# Reading the interface between a minibinder and a Treponema toxin

The surface covered by the binder ran from a short helix of the target, across strands bearing aromatic side chains, and out to a rim dotted with lysines. That target was a RelE/ParE family toxin from a Treponema type II toxin-antitoxin system.

The target sequence: MKFKVEKLEAAISEISVLEQTQQDLLASEYKTIEEDGIEFVRVKHLQGKIFEIKSNELRSLFKYQPEKIILIGVVFVKKTQKTPKDKIKVAKKRLKED

Our starting point, a helical minibinder of 94 residues: QNIARDLVRIFEESPLSVKQLIQKVGEAAEEIAAEEGLEEQADEGLPEANAVIEVLQNLARNRGNSSFDAEAYIDRVTEGLNPRHIRRLLRALQ

Predicted complex (target, then binder):
Amino acid sequence: MKFKVEKLEAAISEISVLEQTQQDLLASEYKTIEEDGIEFVRVKHLQGKIFEIKSNELRSLFKYQPEKIILIGVVFVKKTQKTPKDKIKVAKKRLKED
Amino acid sequence: QNIARDLVRIFEESPLSVKQLIQKVGEAAEEIAAEEGLEEQADEGLPEANAVIEVLQNLARNRGNSSFDAEAYIDRVTEGLNPRHIRRLLRALQ
């Protein structure tokens, strides 16, 4: 079974306001996961079932789902060295409601 | 007792994909954090778990690369981390 990257509507909206080059980078990163595998993107575990993909200054917070699906719940630009705890909280809320 | 040798063996012998191994590391890390009262590390995660995830990704990327000294790499990445947590994570993968 192939892995698939799916996105919540809220994450799609967050992607849509990024610069085009940033949107293109994320599309390339997600395609890499689907075609080549998760080992070719930079992944961290954060908390609970929430993981993070690091794509330059961009962060995608996701969880694994059944049927080999990766579900993106939050996308944001990390502008400081600190990881915002509120983004993790948002991701937990959005991804639990699915 | 050798964490590096054990992790290489686990990766090479596991029927699980690297994605499934990473998912299991996350599950075990959450259990460790809850039992040890480490929830304040939420924005960075458990350092031992993220070291193991990085190793699993590198082992997967370097399949068939005889120039990659996996055990030396693992020793370097895990230096200074809590070996009790790392061993617990490895048990979760077996």

Picture two binder helices lying across this surface. Helix 2 covered the target's Phe3, Phe51 and Tyr64 and reached Gly48, while helix 3 followed the target from Ile38 to His45. In each trial, a variant was compared with the incumbent, the best design up to that point. Every structure and outcome here was computed, with each verdict coming from the scoring of a predicted interface and none from an experiment.

## 1. V18F

We began in helix 2 with V18F, which was computed to be unfavorable. The binder's valine had rested against target Glu39, and phenylalanine kept that contact while also reaching Ile38. Two backbone hydrogen bonds appeared elsewhere, but binder Arg61 stopped packing against Glu39. The ring may have disturbed a neighborhood better suited to valine.

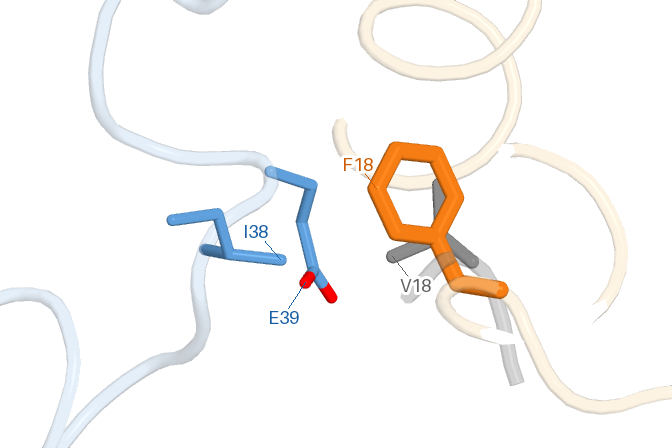
V18F is shown with the old side chain in gray, the new one in orange, and target Ile38 and Glu39 in blue. Here and below, any dashes link polar atoms that lie close in one sampled model; the text counts only contacts that most of the models share.

## 2. Q57R

With Q57R, in helix 3, the modelled interaction got far weaker. Binder Gln57 had hydrogen-bonded to the backbone of target Ile38 and Val41 while lying against Glu39. The variant could not be placed reliably, so its contacts were unknown. Glutamine's amide both donates and accepts hydrogen bonds, a role the longer, donating arginine probably could not fill.

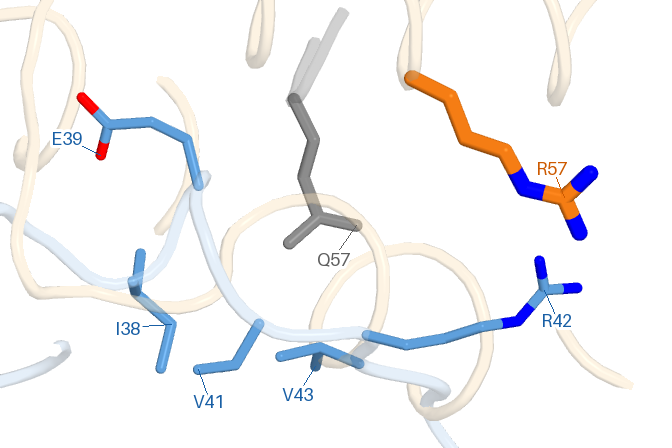
Q57R is laid onto the earlier design's pose, beside target Ile38, Glu39 and Val41 to Val43.

## 3. E30A

The predicted effect of E30A was positive, and this variant became the incumbent. In helix 2, glutamate had touched target Gly48 and hydrogen-bonded to its backbone; alanine kept only the packing. Meanwhile, the binder's Gly26 backbone gained a hydrogen bond to target His45, and binder Asp43 formed a salt bridge with target Lys78. A shorter side chain perhaps let the helix settle more comfortably.

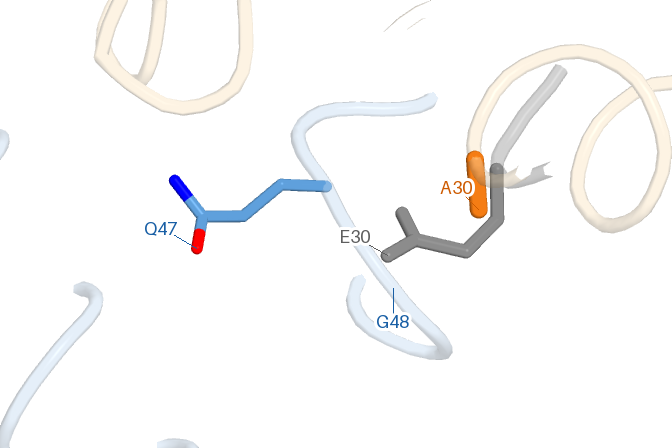
E30A appears beside target Gln47 and Gly48.

## 4. R61W

R61W was inferior by the score. Like the arginine before it in helix 3, tryptophan hydrogen-bonded to the backbone of target Glu39 and leaned on Glu39 and Phe40. Elsewhere, a backbone hydrogen bond appeared and binder Asp43 lost its salt bridge. Removing a positive charge beside an acidic target residue was one plausible cost.

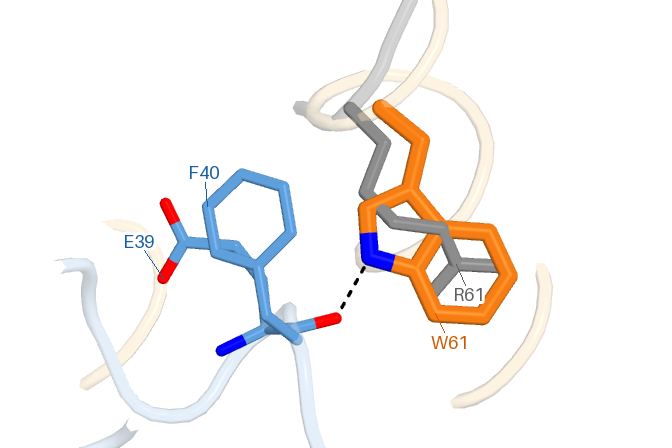
R61W is drawn with target Glu39 and Phe40.

## 5. K19D

K19D made the modelled interaction much stronger and joined E30A in the incumbent. The helix 2 lysine had lain against target Phe3, Tyr64 and Lys68, bringing two positive side chains together. Aspartate kept both aromatic contacts and formed a salt bridge with Lys68. The likely explanation was that repulsion had given way to attraction.

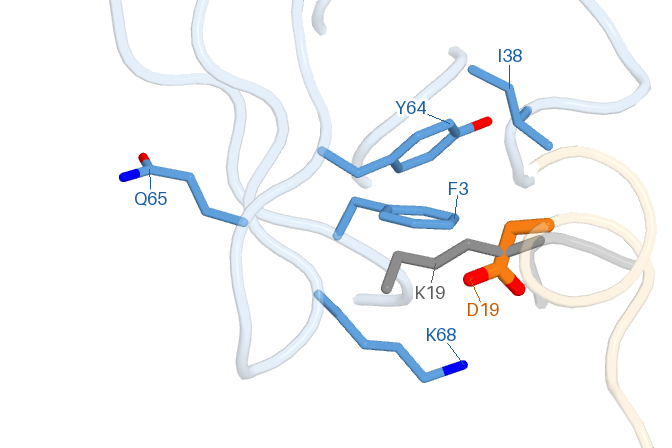
K19D is shown among target residues including Phe3, Tyr64 and Lys68.

## 6. V18T+D19K

For V18T+D19K, the predicted effect was strongly negative. Threonine touched target Glu39 as valine had. Lysine added contact with target Ile70 and a backbone hydrogen bond to Tyr64, but gave up the salt bridge to Lys68. Given trial 5, the restored positive charge probably explained much of the loss, although threonine was never tested alone.

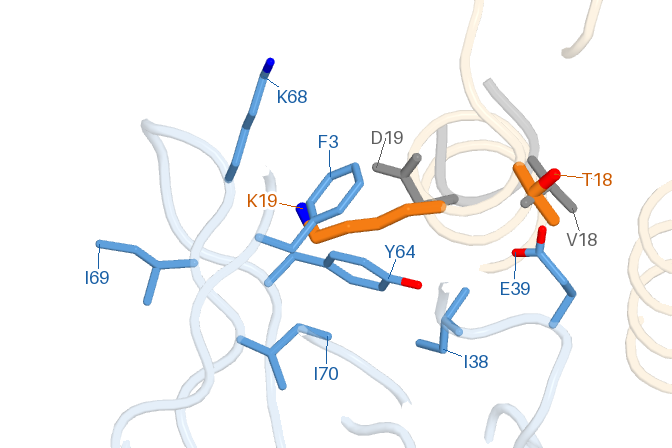
V18T+D19K appears with target residues including Phe3, Glu39, Tyr64, Lys68 and Ile70.

## 7. E44D+N50E

E44D+N50E came out about level by the score and was not kept. In the binder's loop, Asp44 preserved glutamate's salt bridge to target Lys44, adding packing and a backbone hydrogen bond. In helix 3, Glu50 exchanged asparagine's hydrogen bond to the target His45 backbone for salt bridges with target Lys44 and Lys54. The gains and losses may have cancelled.

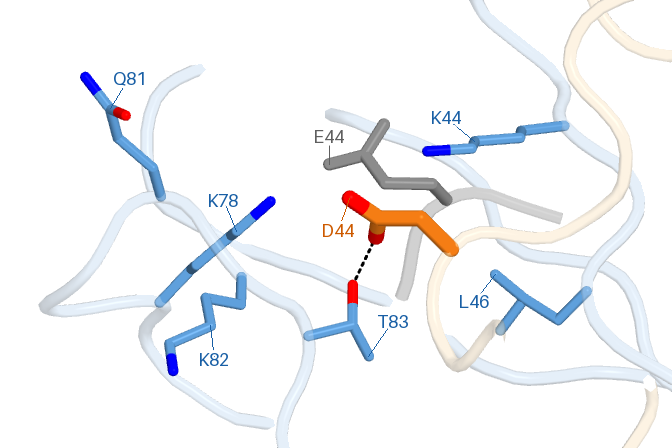
E44D is drawn near target residues including Lys44, Leu46 and Lys78.

## 8. E40D

E40D was computed to be neutral, so the incumbent stayed. This binder loop residue hydrogen-bonded to target Lys85 through its own backbone both before and after, which was presumably why a shorter side chain mattered little.

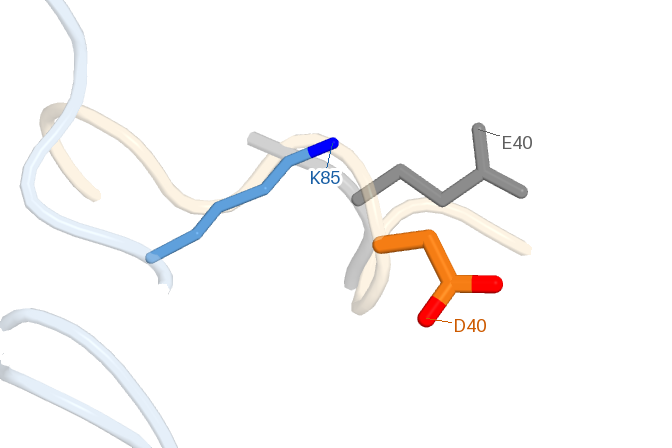
E40D appears next to target Lys85.

## 9. L89I

L89I left the modelled interaction essentially unchanged and was set aside. Neither side chain, over in binder helix 5, made lasting contact with the target. A hydrogen bond appeared between binder Ser17 and target Lys68, without evident benefit.

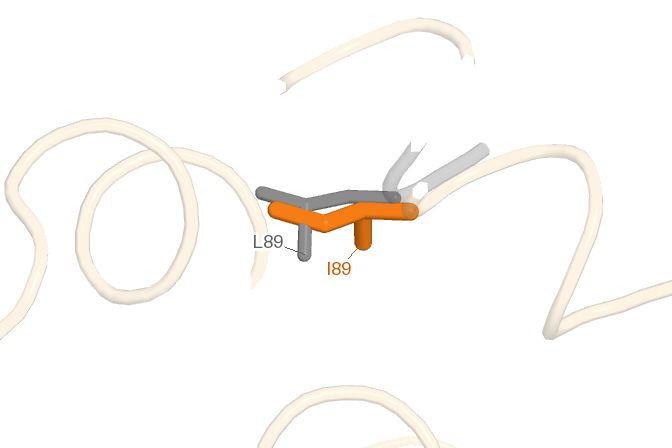
L89I is shown with no target residue near enough to draw.

## 10. E39F

The replacement E39F had no appreciable predicted effect and was not retained. The binder's own Glu39, in a loop, had made a backbone hydrogen bond to target Gln47, whereas phenylalanine found no consistent partner. That bond seemed dispensable.

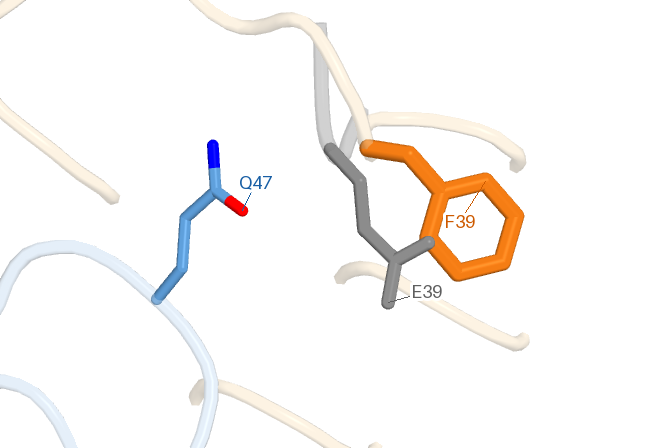
The binder's E39F is drawn beside target Gln47.

## 11. S17T+D19E

S17T+D19E roughly tied by the score, leaving the incumbent in place. Binder loop position 17 went from grazing target Lys68 to grazing Phe3. Binder Glu19 lost the Lys68 salt bridge and approached the like-charged target Glu39, but made hydrogen bonds with Ile38 and Tyr64. Perhaps those compensated, or perhaps avoiding lysine here mattered more than any particular bridge.

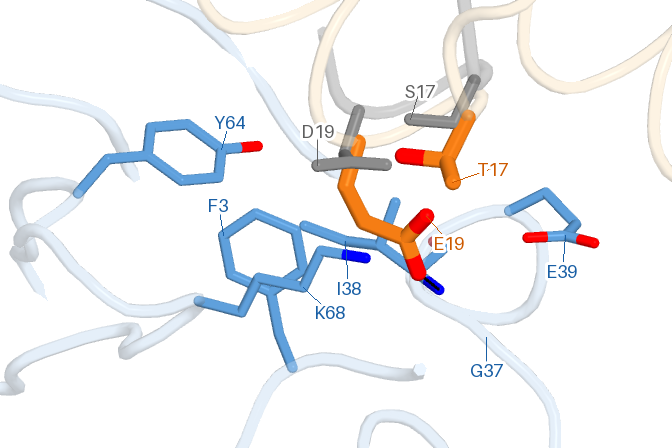
S17T+D19E appears among target residues including Phe3, Ile38, Glu39, Tyr64 and Lys68.

## 12. A29S+A30Y

A29S+A30Y was computed to be unfavorable. In helix 2, serine skimmed target His45 and tyrosine rested on Gly48, much as the alanines had. Binder Ser17 gained a bond to target Lys68, but binder Gly26 lost its bond to His45. Tyrosine's bulk may have displaced the helix, though the two replacements were not separated.

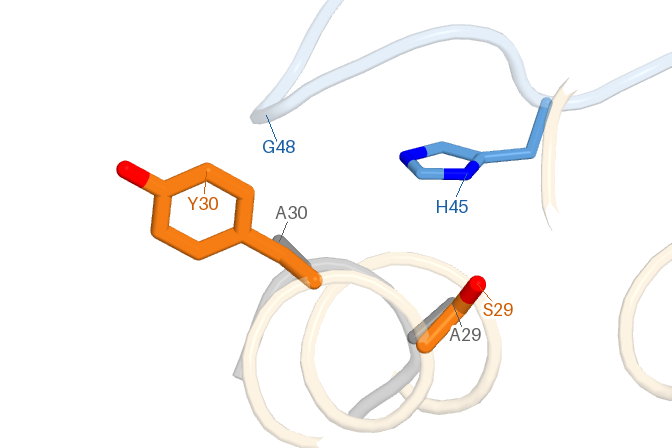
A29S+A30Y is shown with target His45 and Gly48.

## 13. E40R

With E40R, the modelled interaction held about steady, and glutamate stayed. The binder loop's backbone hydrogen bond to target Lys85 vanished, and arginine made no stable contact in its place. Together with trial 8, this suggested a tolerant position.

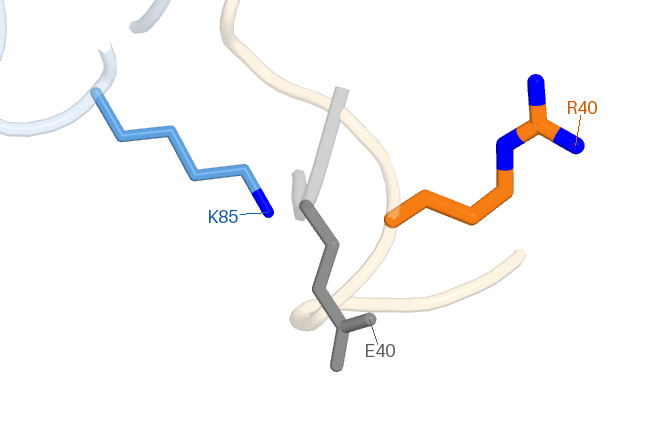
E40R is drawn near target Lys85.

## 14. D43H+R63N

The predicted effect of D43H+R63N was negligible, and neither loop replacement was kept. Histidine traded aspartate's salt bridge to target Lys78 for packing against Lys82 and Lys85. Asparagine lost arginine's glancing contact with target Glu39. Neither original contact appeared essential.

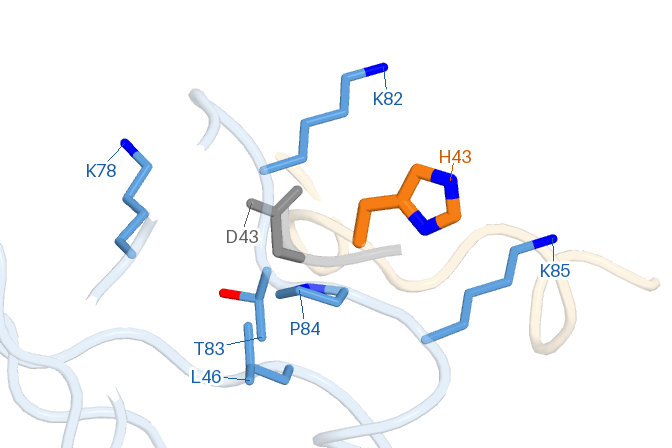
D43H appears among target residues including Lys78, Lys82 and Lys85.

## 15. A30D+N58A

A30D+N58A was superior by the score, and both replacements entered the incumbent alongside Asp19. Where alanine had simply touched target Gly48, aspartate hydrogen-bonded to its backbone, using a shorter arm than the original glutamate. Binder Gly26 lost its bond to target His45, while binder Ser17 gained one to target Lys68.

Position 58 in helix 3 had no persistent target contact in either form, yet nearby binder Ile53 and Gln57 gained packing against target His45 and Val43, respectively. The interface may have resettled, and neither replacement could take sole credit.

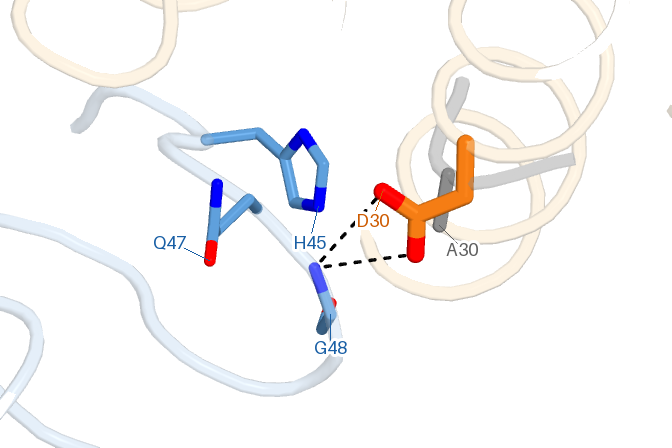
A30D is shown beside target His45, Gln47 and Gly48.

## 16. D19E

On its own, D19E was computed to be neutral, and aspartate remained. Glutamate preserved the contacts with target Phe3 and Tyr64 and the salt bridge to Lys68. Binder Ser17 and Val18 lost contacts, while binder Asp43 gained a bridge to target Lys78. Either acid apparently suited this site.

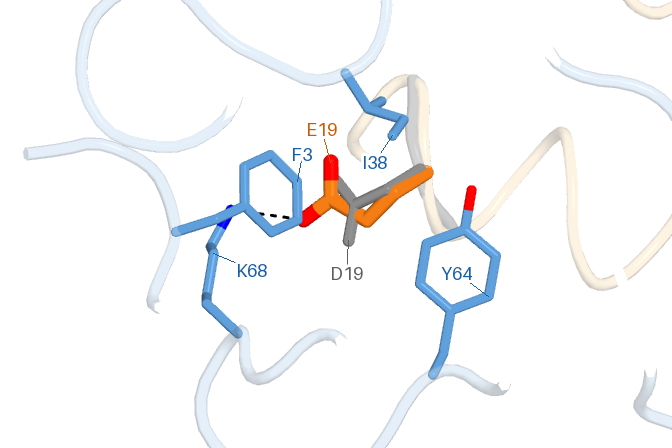
D19E is drawn with target Phe3, Ile38, Tyr64 and Lys68.

## 17. I53V

I53V made little difference to the modelled interaction and was not adopted. Isoleucine in helix 3 had pressed against target His45, whereas the smaller valine only brushed Val43. Binder Glu44 also lost its bridge to target Lys44, and binder Gln57 its contact with Val43. The contacts did not explain why these losses were tolerated.

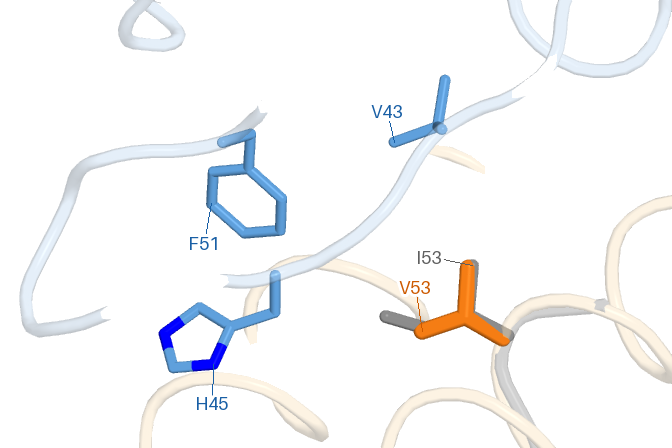
I53V appears beside target Val43, His45 and Phe51.

## 18. A60H+R61Y

A60H+R61Y was computed to be highly unfavorable. In helix 3, histidine extended alanine's contact with target Glu39 to Phe40, but tyrosine lost arginine's hold on both, including the hydrogen bond to the Glu39 backbone. Despite some new contacts elsewhere, binder Asp19 and Ile53 lost their packing against target Tyr64 and His45. Crowding and the missing arginine could both have contributed.

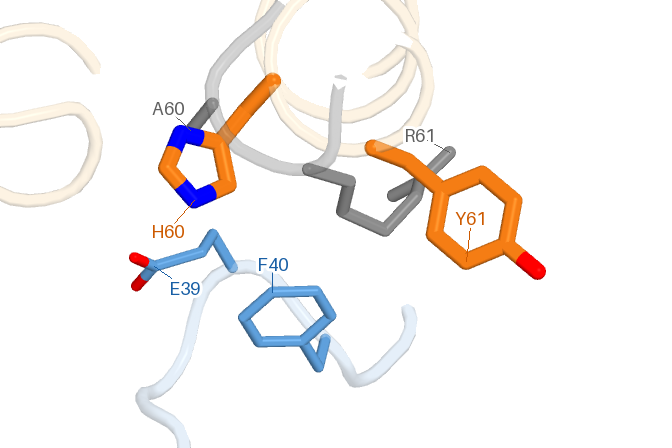
A60H+R61Y is shown with target Glu39 and Phe40.

## 19. A42Y

For A42Y, the predicted effect was neutral, and the incumbent stood. Alanine in the binder's loop had only skimmed target Leu46 and Gln47. Tyrosine reached Ile88 as well, but all these contacts remained light, probably too light to matter.

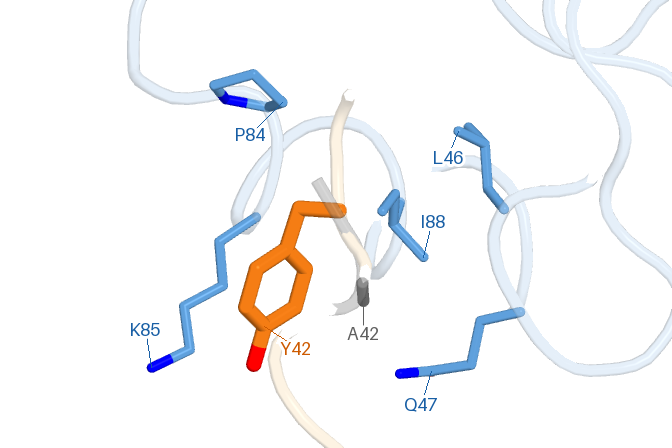
A42Y is drawn near target residues including Leu46, Gln47 and Ile88.

## What the predictions favored

The best design overall was that of trial 15. It differed from the start by K19D+E30D+N58A and was far superior by the score, with a confidently predicted interface.

Its sequence: QNIARDLVRIFEESPLSVDQLIQKVGEAADEIAAEEGLEEQADEGLPEANAVIEVLQALARNRGNSSFDAEAYIDRVTEGLNPRHIRRLLRALQ

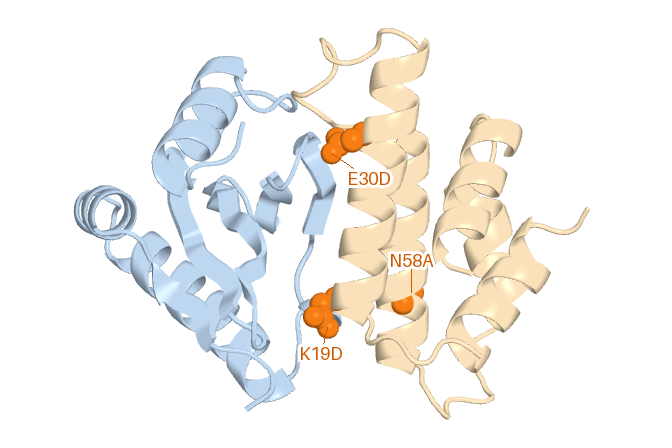
The whole final complex shows the target in pale blue and the binder in pale orange, with side chains that differ from the start as orange spheres.

So what did this target want? Along binder helix 2, the predictions favored an acid at position 19, near target Lys68 and the aromatic Phe3 and Tyr64, with aspartate and glutamate serving about equally. They preferred valine to phenylalanine at binder position 18. At binder position 30, facing target Gly48, they favored a short side chain: alanine or, better still, aspartate paired with the binder's Ala58.

Along helix 3, they favored keeping binder Gln57 to bond with the backbone of target Ile38 and Val41, and binder Arg61, with the small Ala60 beside it, against target Glu39 and Phe40. Binder Ile22 and Gln23 covered target Phe51 and Tyr64, but their importance went untested. The loop replacements tried between binder positions 39 and 44 made little difference.

The choices to avoid, by these predictions, were lysine at binder position 19, arginine at 57, and large rings at 18 or 61. Rings at 30 and 60 were also suspect, though each was tried only in a pair. Compatible charge and a comfortable fit along the two helices appeared to count for more than extra contacts.